# Fitting a nanobody to a hemerythrin-like protein

How does a binder cover a surface that is both oily and negatively charged? Burying hydrocarbon is favorable, but burying a carboxylate is costly unless something replaces its water. Our target, a hemerythrin-like domain-containing protein from Blastopirellula, poses this problem where a largely hydrophobic loop meets helices bearing acidic side chains.

The target sequence: MRETNTKPDLHQALEDFENLLETPVIPGELPDWCQSATAACTVVHEMLMRKLDDHVSIYKQIEQEDPSLESHVETMRQEDETLRIESRRFLDEFARASSLAEAAEPNEGLVEKVADGVADRAIQFVIAIRKQERAVATWYVESLERDRGDKD

The starting nanobody: QVQLQESGGGLVQAGGSLRLSCAASGNTSGIKYSGWYRQAPGKERELVAGISRSGITNYADSVKGRFTISRDNAKNTVYLQMNSLKPEDTAVYYCAVSKSRFGGTNPEDLYWGQGTQVTVSS

Here is the predicted structure of the unmutated complex.
């Protein structure tokens, strides 16, 4: 369909999502903000699921190259599962905020409170994803570059 | 408690420039929104420009292209660069901050400065 689309990688999707969440909202823009936040969260979800699927082979490589890192890999696997669950929850939470904002008789104060709370937690989610990416990269490089005597 | 100190106001000829500063002190942790507002004699206070903690900005239509809001995180200071000033820009300018990203829509979350007078003569 589109011949070339510079699809956002996970890093770009996270930056776009974070920038949206930090954009000041002026009166009357809350429903549009909620809709945009839902769309940006969806892109993050899609890119994150792909990244987490890629982790499966990376973790096997780390364990093969350096079995002493097995406990670190298990911690990373557990965090991957947490991120999958949280990603789906955030999709639902932003969709609900958007629904509340577009209701026939919206309660603006409630929508603002819900949206602000979801956004605060979503920023922490972005931080958690970035932390996980750094951890995976760190232990992958560690498994390949250390001269620690392989467990052969 | 957050304390705000504005500076940089004054008298300027039409077409001129001024730079306002707003230094925040006290309990500044958790500030997510900073903004400049103005109130002309006999008029309601209105939003001029807002900026998030990360530097994302939004402007009132009447000032787009002429005013620039910016932030120095190390100094806890927010600036308003006002160029191509018009007599209609004459007002008391107020700095405000909020711990909510929706601070422009919820005045109960705003901490206000004392204001600084800007007067633009023809």
């Amino acid at each position: 369909m589109r011949e070339t689309n510079t699809k956002p990688d996970l890093h770009q999707a996270l930056e776009d999502f974070e920038n949206l969440l930090e954009t000041p909202v002026i009166p009357g823009e809350l429903p549009d903000w909620c809709q945009s936040a839902t769309a940006a969260c969806t892109v993050v979800h899609e890119m994150l699921m792909r990244k987490l699927d890629d982790h499966v082979s990376i973790y096997k490589q780390i364990e093969q190259e350096d079995p002493s890192l097995e406990s670190h890999v298990e911690t990373m696997r557990q965090e991957d599962e947490t991120l999958r669950i949280e990603s789906r929850r955030f999709l639902d939470e932003f969709a609900r905020a958007s629904s509340l904002a577009e209701a026939a008789e919206p309660n603006e104060g409630l929508v603002e409170k819900v949206a602000d709370g979801v956004a605060d937690r979503a920023i922490q989610f972005v931080i958690a994803i970035r932390k996980q990416e750094r951890a995976v990269a760190t232990w992958y490089v560690e498994s390949l570059e250390r001269d620690r005597g392989d467990k052969d | 408690q957050v304390q705000l100190q504005e500076s940089g106001g004054g008298l300027v000829q039409a077409g001129g420039s001024l730079r306002l500063s707003c230094a925040a002190s006290g309990n500044t942790s958790g500030i997510k929104y900073s903004g400049w507002y103005r109130q002309a004699p006999g008029k309601e206070r209105e939003l001029v420009a807002g900026i998030s903690r990360s530097g994302i900005t939004n402007y009132a239509d009447s000032v787009k292209g002429r005013f620039t809001i910016s932030r120095d995180n190390a100094k806890n200071t927010v600036y308003l660069q006002m160029n191509s000033l018009k007599p209609e820009d004459t007002a008391v300018y107020y700095c405000a901050v909020s711990k909510s990203r929706f601070g422009g829509t919820n005045p109960e979350d705003l901490y206000w400065g004392q204001g600084t007078q800007v007067t633009v003569s023809s």

Numbering runs sequentially along each chain, without an antibody scheme. Every structure here is predicted, and every verdict on binding is computed from those structures rather than measured. Each variant is built on, and compared with, the best design so far, which we call the parent sequence. Substitutions are always in the binder.

## The binding loops, CDR1 to CDR3

Problem: Is the Tyr33→Val/Thr105→Leu variant predicted to be the better binder?

Solution: Yes, predicted better. The starting design has no reliable placement on the target. Now Val33 in CDR1 rests on target Pro24, and Leu105 in CDR3 on target Pro27 and Glu112. Aliphatic side chains plausibly suit these proline rings, though we cannot divide the credit. This becomes the parent sequence.

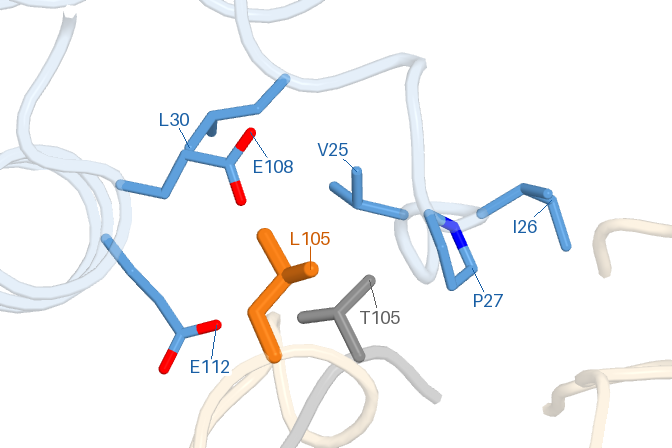
Thr105→Leu near target Pro27 and Glu112, with the old side chain gray, the new one orange and target residues blue. These views use one predicted model apiece and draw its polar contacts as dashes; a bond that most other predictions lack is treated as absent in the text.

Problem: Does Arg101→Ile/Phe102→Gly/Asn106→Ser weaken predicted binding?

Solution: No, it is essentially unchanged, and the parent sequence stays. Arg101 gives up salt bridges to target Asp116 and Asp120, while Ile101 finds target Ile123. Gly102 only grazes the surface around target Trp33 that phenylalanine covered, and position 106 remains peripheral. The contacts do not explain why these losses cost so little.

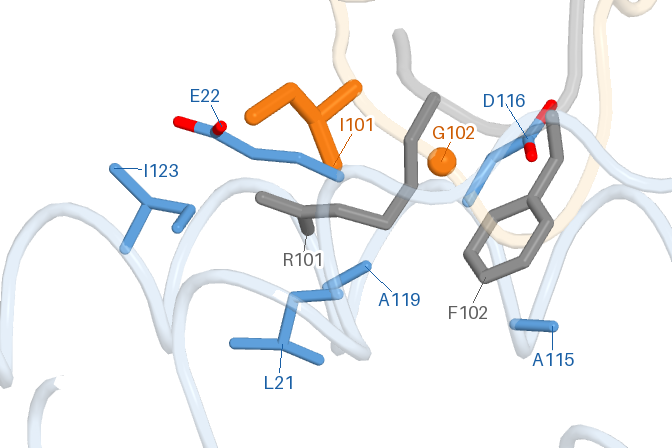
Arg101→Ile/Phe102→Gly near target Leu21, Asp116 and Ile123, with the old binder laid onto the new pose.

Problem: Should we expect Ile51→Leu/Asn58→Glu to boost binding?

Solution: No, expect a decline, with no dependable pose. In CDR2, Ile51 hardly reached the target, but Asn58 hydrogen-bonded to target Glu29 and the backbone of target Pro24. Glutamate cannot donate those bonds and may repel Glu29.

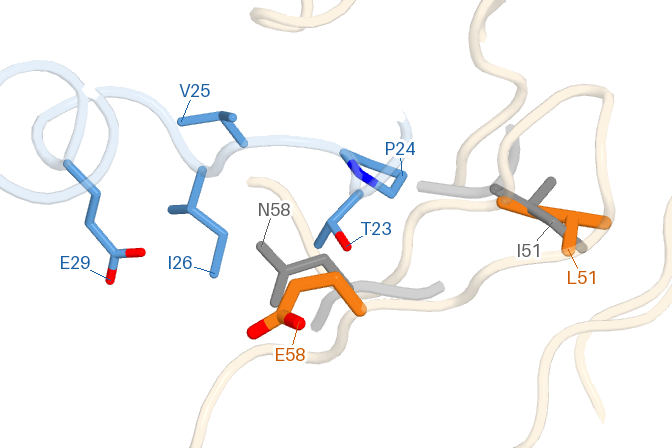
Asn58→Glu/Ile51→Leu near target Pro24, Ile26 and Glu29.

Problem: After Ile56→Gly/Leu105→Arg, is the binder predicted to attach better?

Solution: No, less well, and its placement becomes uncertain. Ile56 lay against target Glu22 and Thr23, and Leu105 against target Pro27 and Glu112. Arginine might seem a natural partner for glutamate, but this pair of substitutions removes two hydrophobic contacts at once, which may matter more.

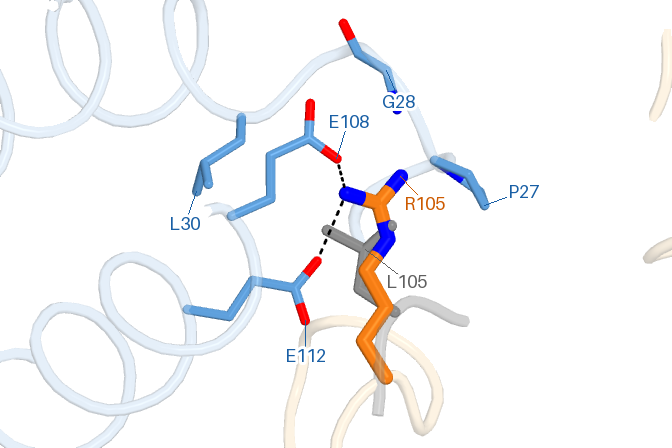
Leu105→Arg near target Pro27, Glu108 and Glu112.

Problem: Would the Leu105→Ile variant be expected to bind less well than the parent sequence?

Solution: No, comparable binding is predicted. Isoleucine meets the same target residues, Pro27 and Glu112, so either branching pattern seems to serve. Leu105 stays.

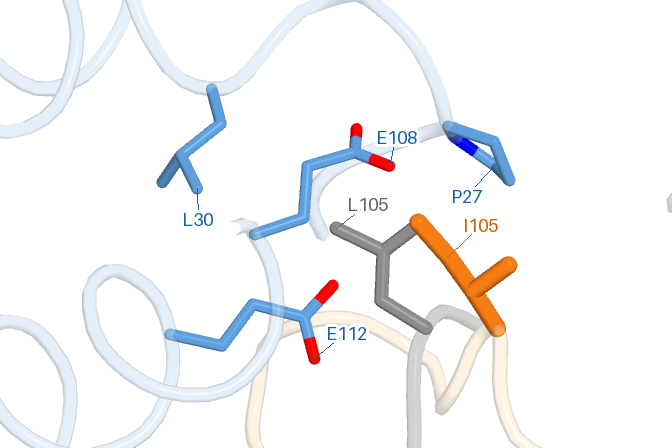
Leu105→Ile near target Pro27 and Glu112.

## Around the target's proline-bearing loop

Problem: Is Val33→Ile/Ser52→Val predicted to give the better binder?

Solution: No, predicted far worse, with no convincing pose. Val33 sat on target Pro24, and CDR2's Ser52 against target Glu22. Both replacements are bulkier, and valine lacks serine's hydroxyl, so crowding or lost polarity could be responsible.

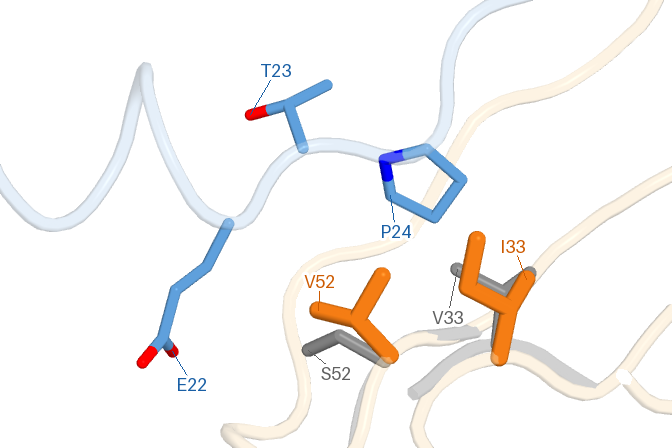
Ser52→Val/Val33→Ile near target Glu22 and Pro24, with the variant laid onto the earlier design's pose.

Problem: Does Asn58→Ser/Arg101→Lys make for a weaker predicted binder?

Solution: Yes, weaker, and the pose is no longer reliable. Serine has less reach than Asn58 had toward target Pro24 and Glu29. Lysine keeps the charge but lacks the broad guanidinium group of Arg101, which engaged target Asp116, Asp120 and the Leu21 backbone. Since isoleucine was tolerated at 101 in another combination, we cannot simply blame the missing arginine.

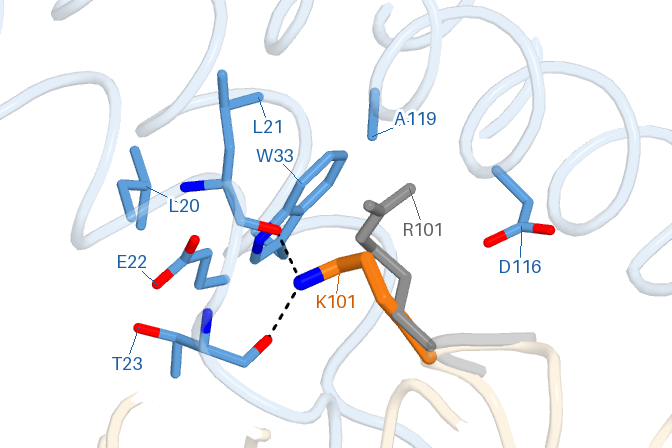
Arg101→Lys near target Leu21, Trp33 and Asp116.

## The rim of the interface

Problem: Should we expect a boost in binding from Tyr59→Asn/Asp109→Tyr?

Solution: Yes, a boost is likely. Position 59 in CDR2 just brushes target Ile26 either way. Asp109 in CDR3 held a negative charge near target Glu112, whereas neutral Tyr109 lightly touches target Lys113. Relief of repulsion is the likeliest reading, though it is not isolated. Both substitutions enter the parent sequence.

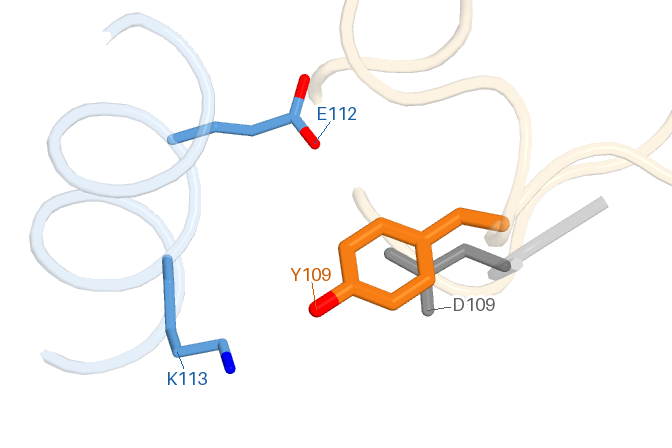
Asp109→Tyr near target Glu112 and Lys113.

Problem: With Ser54→Pro, does the modelled binder attach better than before?

Solution: No, about as before. Proline turns a glancing CDR2 contact with target Glu22 into closer packing, and binder Ser52 gains a hydrogen bond to that residue's backbone. Added contacts need not bring a net gain, and Ser54 stays.

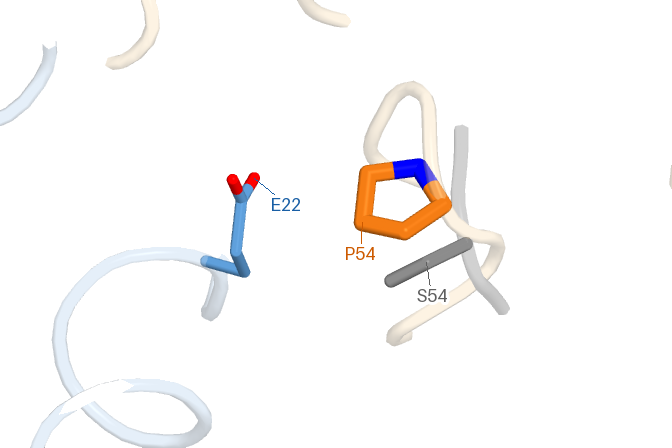
Ser54→Pro beside target Glu22.

Problem: Would one expect poorer binding from Gly50→Asp/Ile56→Phe?

Solution: Yes, weaker binding is predicted. Asp50 presses on target Pro24, which glycine scarcely reached, and Phe56 adds target Asn19 to isoleucine's contacts. However, the binder's framework Leu47 leaves target Ile26 and Pro27, and binder Asn58 leaves target Thr23. The extra bulk may displace the loop, and a carboxylate is a poor match for a proline ring.

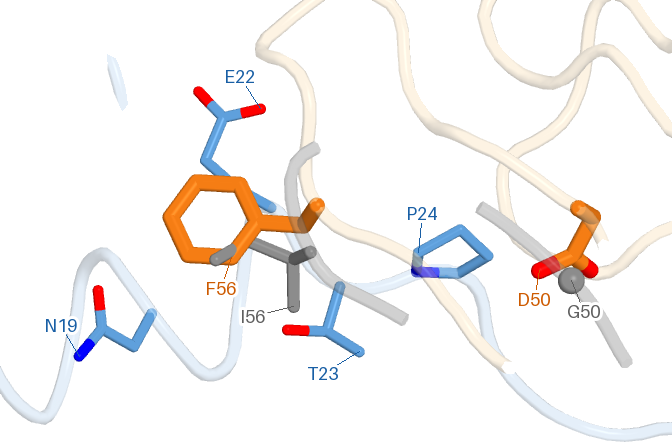
Ile56→Phe/Gly50→Asp near target Asn19, Glu22 and Pro24.

## CDR2 and CDR3 across the loop and helices

Problem: Is the Gly50→Pro/Ile51→Tyr/Arg101→His variant predicted to bind better?

Solution: No, far worse, with no trustworthy placement. Positions 50 and 51 only skimmed target Pro24, but proline and tyrosine could distort the base of CDR2. Histidine, shorter and mostly neutral, is unlikely to keep Arg101's salt bridges to target Asp116 and Asp120. Any of the three could contribute.

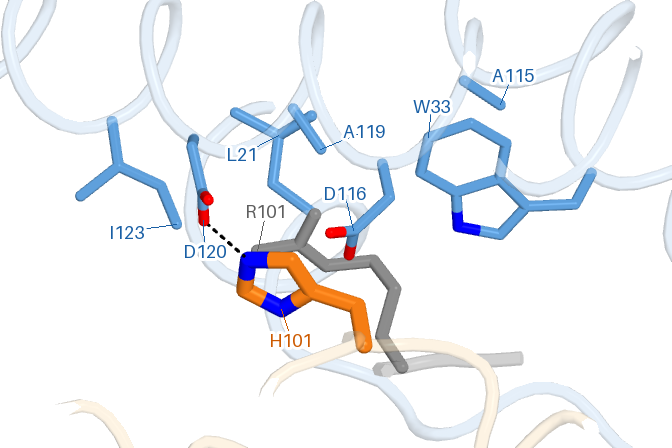
Arg101→His near target Leu21, Asp116 and Asp120.

Problem: Does Arg101→Gln/Tyr109→Glu lower predicted affinity?

Solution: Yes, it does. Gln101 hydrogen-bonds to the backbone of target Leu21 and Thr23 but forms no salt bridges. Binder Lys32 also loses its bridge to target Asp116, although binder Ser100 gains a hydrogen bond there. Glu109 trades a light touch on target Lys113 for no stable contact. Making the binder more negative probably suits this acidic face poorly.

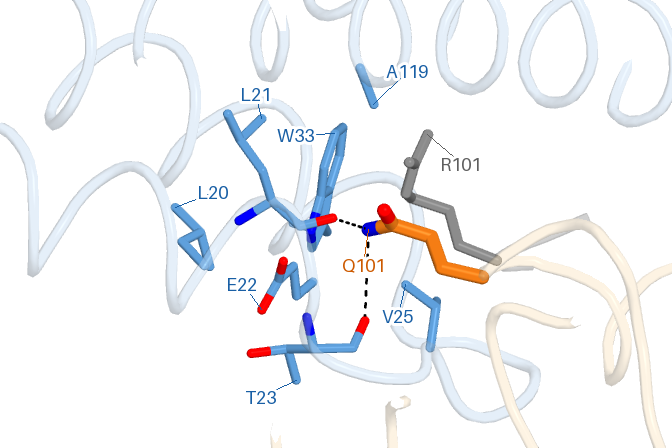
Arg101→Gln near target Leu21, Glu22 and Thr23.

Problem: Should we expect Ser54→Asn/Arg101→Ala/Leu105→Lys to strengthen binding?

Solution: No, expect a decline. Asn54 stays marginal. Ala101 touches target Ile123, but the salt bridges from binder positions 101 and 32 vanish. Lys105 retains target Glu112 and loses target Pro27. As with arginine at 105, a positive charge may be a poor exchange for hydrophobic packing, though neither was tried alone.

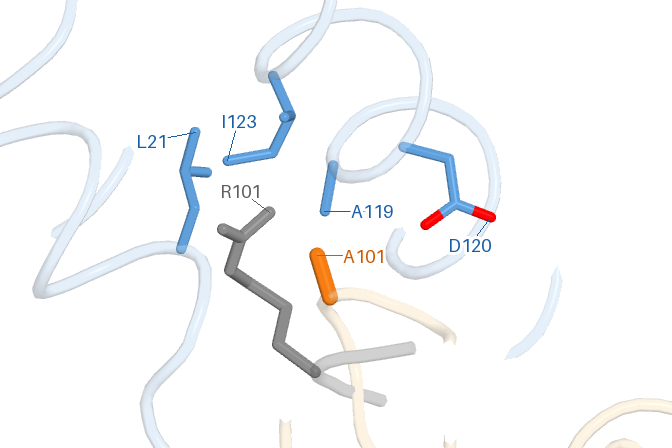
Arg101→Ala near target Asp120 and Ile123, with the old binder laid onto the new pose.

Problem: After Ser52→Tyr, is the binder expected to attach better?

Solution: No, far less well, and no reliable pose remains. Ser52 nestled against target Pro24. This substitution stands alone, and tyrosine still carries a hydroxyl, so size is the likely trouble. That also fits the earlier variant with valine here.

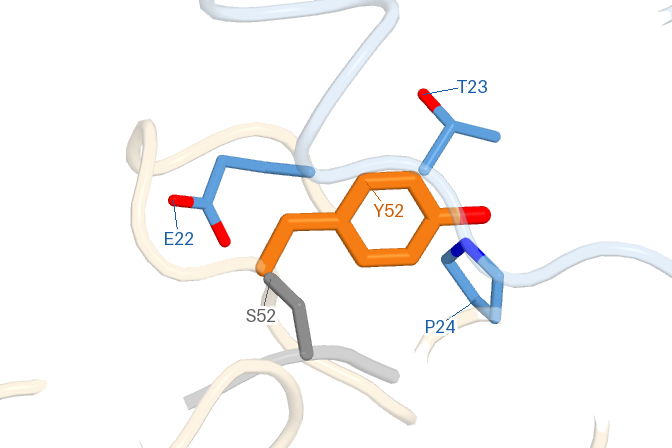
Ser52→Tyr near target Glu22, Thr23 and Pro24.

Problem: Would the Asn58→Val/Ser100→Arg/Phe102→Val variant be expected to bind less well?

Solution: No, better binding is predicted. Val58 gives up asparagine's hydrogen bonds, evidently dispensable in this combination, but still lies on target Pro24 and Ile26. Arg100 leans on target Asp116, which serine hardly reached. The smaller Val102 retains target Trp33 and Ala115, and its backbone hydrogen-bonds to target Asp116. Binder Arg101 gains a salt bridge to target Glu22, while binder Lys32 loses its bridge to Asp116. CDR3 may be seated better, and all three substitutions join the parent sequence.

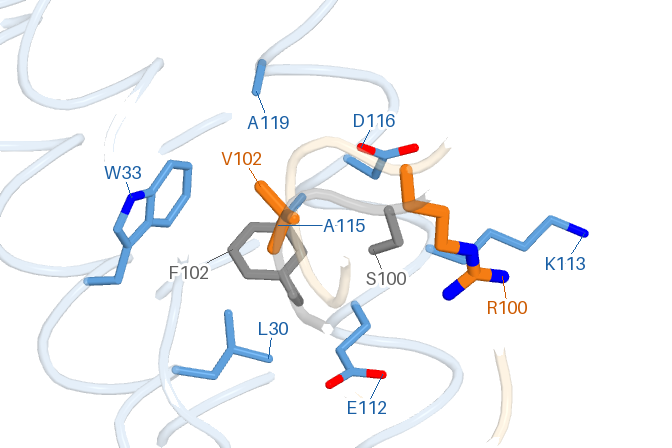
Phe102→Val/Ser100→Arg near target Trp33, Ala115 and Asp116.

Problem: Is Leu105→Gly/Tyr109→His predicted to be the better binder?

Solution: No, predicted far worse. Leu105 had shifted onto target Pro24, and glycine merely grazes target Pro27. His109 loses tyrosine's light contact with target Glu112. New contacts elsewhere, including binder Val33 on target Pro24, do not compensate. Lost packing and a floppier CDR3 are plausible causes.

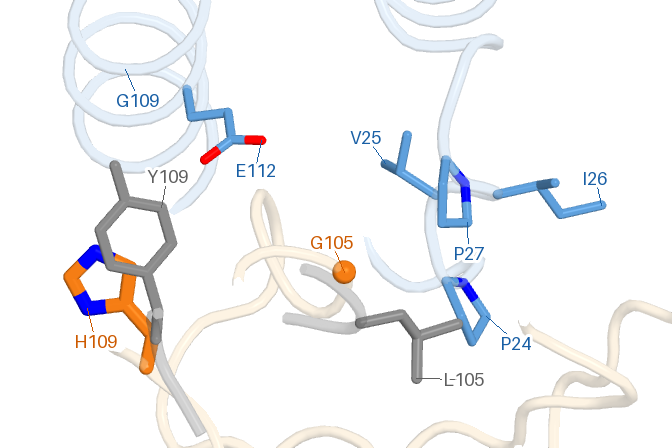
Leu105→Gly/Tyr109→His near target Pro24, Pro27 and Glu112.

Problem: Does Gly103→Thr make this a weaker binder in the predictions?

Solution: No, a stronger one. Glycine only skimmed target Glu112. Thr103 fits against target Glu112 and Asp116, hydrogen-bonding to the aspartate through both backbone and side chain. Binder Arg100 now forms a salt bridge to Asp116 too, although binder Lys32 loses one to target Asp120. The gain belongs to this single substitution, probably because it helps satisfy that carboxylate. Thr103 is carried forward.

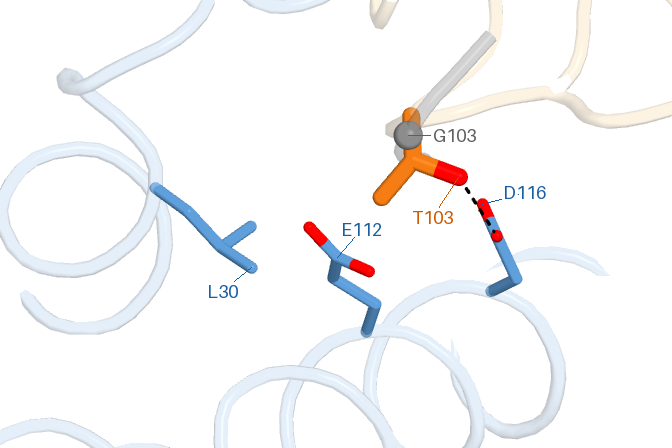
Gly103→Thr near target Glu112 and Asp116.

Problem: Should we expect Ser52→Ile/Val102→Ala/Thr103→Tyr to boost binding?

Solution: No, expect a steep decline and no dependable pose. Isoleucine enlarges Ser52, which hydrogen-bonded to the backbone of target Glu22. Alanine offers target Val25 and Trp33 less surface, and tyrosine is probably too long to copy threonine's bond to target Asp116. Crowding at 52 could suffice, judging from Ser52→Tyr.

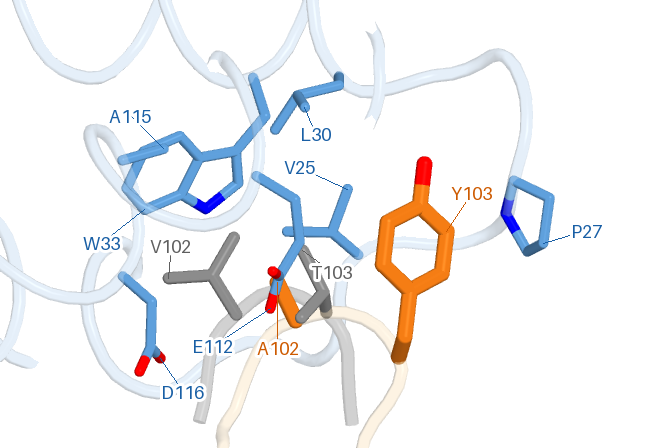
Val102→Ala/Thr103→Tyr near target Val25, Trp33 and Asp116.

## What this target asks of a binder

The best design overall carries Tyr33→Val/Asn58→Val/Tyr59→Asn/Ser100→Arg/Phe102→Val/Gly103→Thr/Thr105→Leu/Asp109→Tyr. It is predicted to bind far better than the start, with a confidently modelled interface.

Its sequence: QVQLQESGGGLVQAGGSLRLSCAASGNTSGIKVSGWYRQAPGKERELVAGISRSGITVNADSVKGRFTISRDNAKNTVYLQMNSLKPEDTAVYYCAVSKRRVTGLNPEYLYWGQGTQVTVSS

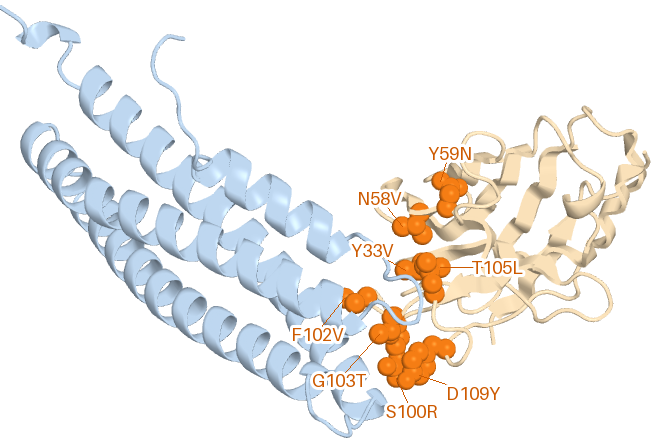
The final complex, with the target pale blue, the binder pale orange and side chains that differ from the start as orange spheres.

Along the target's loop and the residues just before it, the predictions favor moderate aliphatic side chains: binder Val33 and Leu105 on target Pro24, Leu47 on target Ile26, and Ile56 on target Asn19, Glu22 and Thr23. Isoleucine also served at 105. Binder position 52 does best as a small serine, bonded to the backbone of target Glu22.

At the helices, they favor positive charges and hydrogen-bond donors around a compact hydrophobic contact. Binder Arg100 and Thr103 engage target Asp116, and Arg101 bridges target Glu22 and Asp120, though one variant did as well without that arginine. Binder Val102 covers target Val25, Trp33 and Ala115, while Asn106 and Tyr109 hydrogen-bond to target Glu112.

The predictions argue most clearly against bulk at binder position 52. With less certainty, because these substitutions came in groups, they also disfavor acidic residues at 50, 58 and 109, and glycine or a positive charge at 105.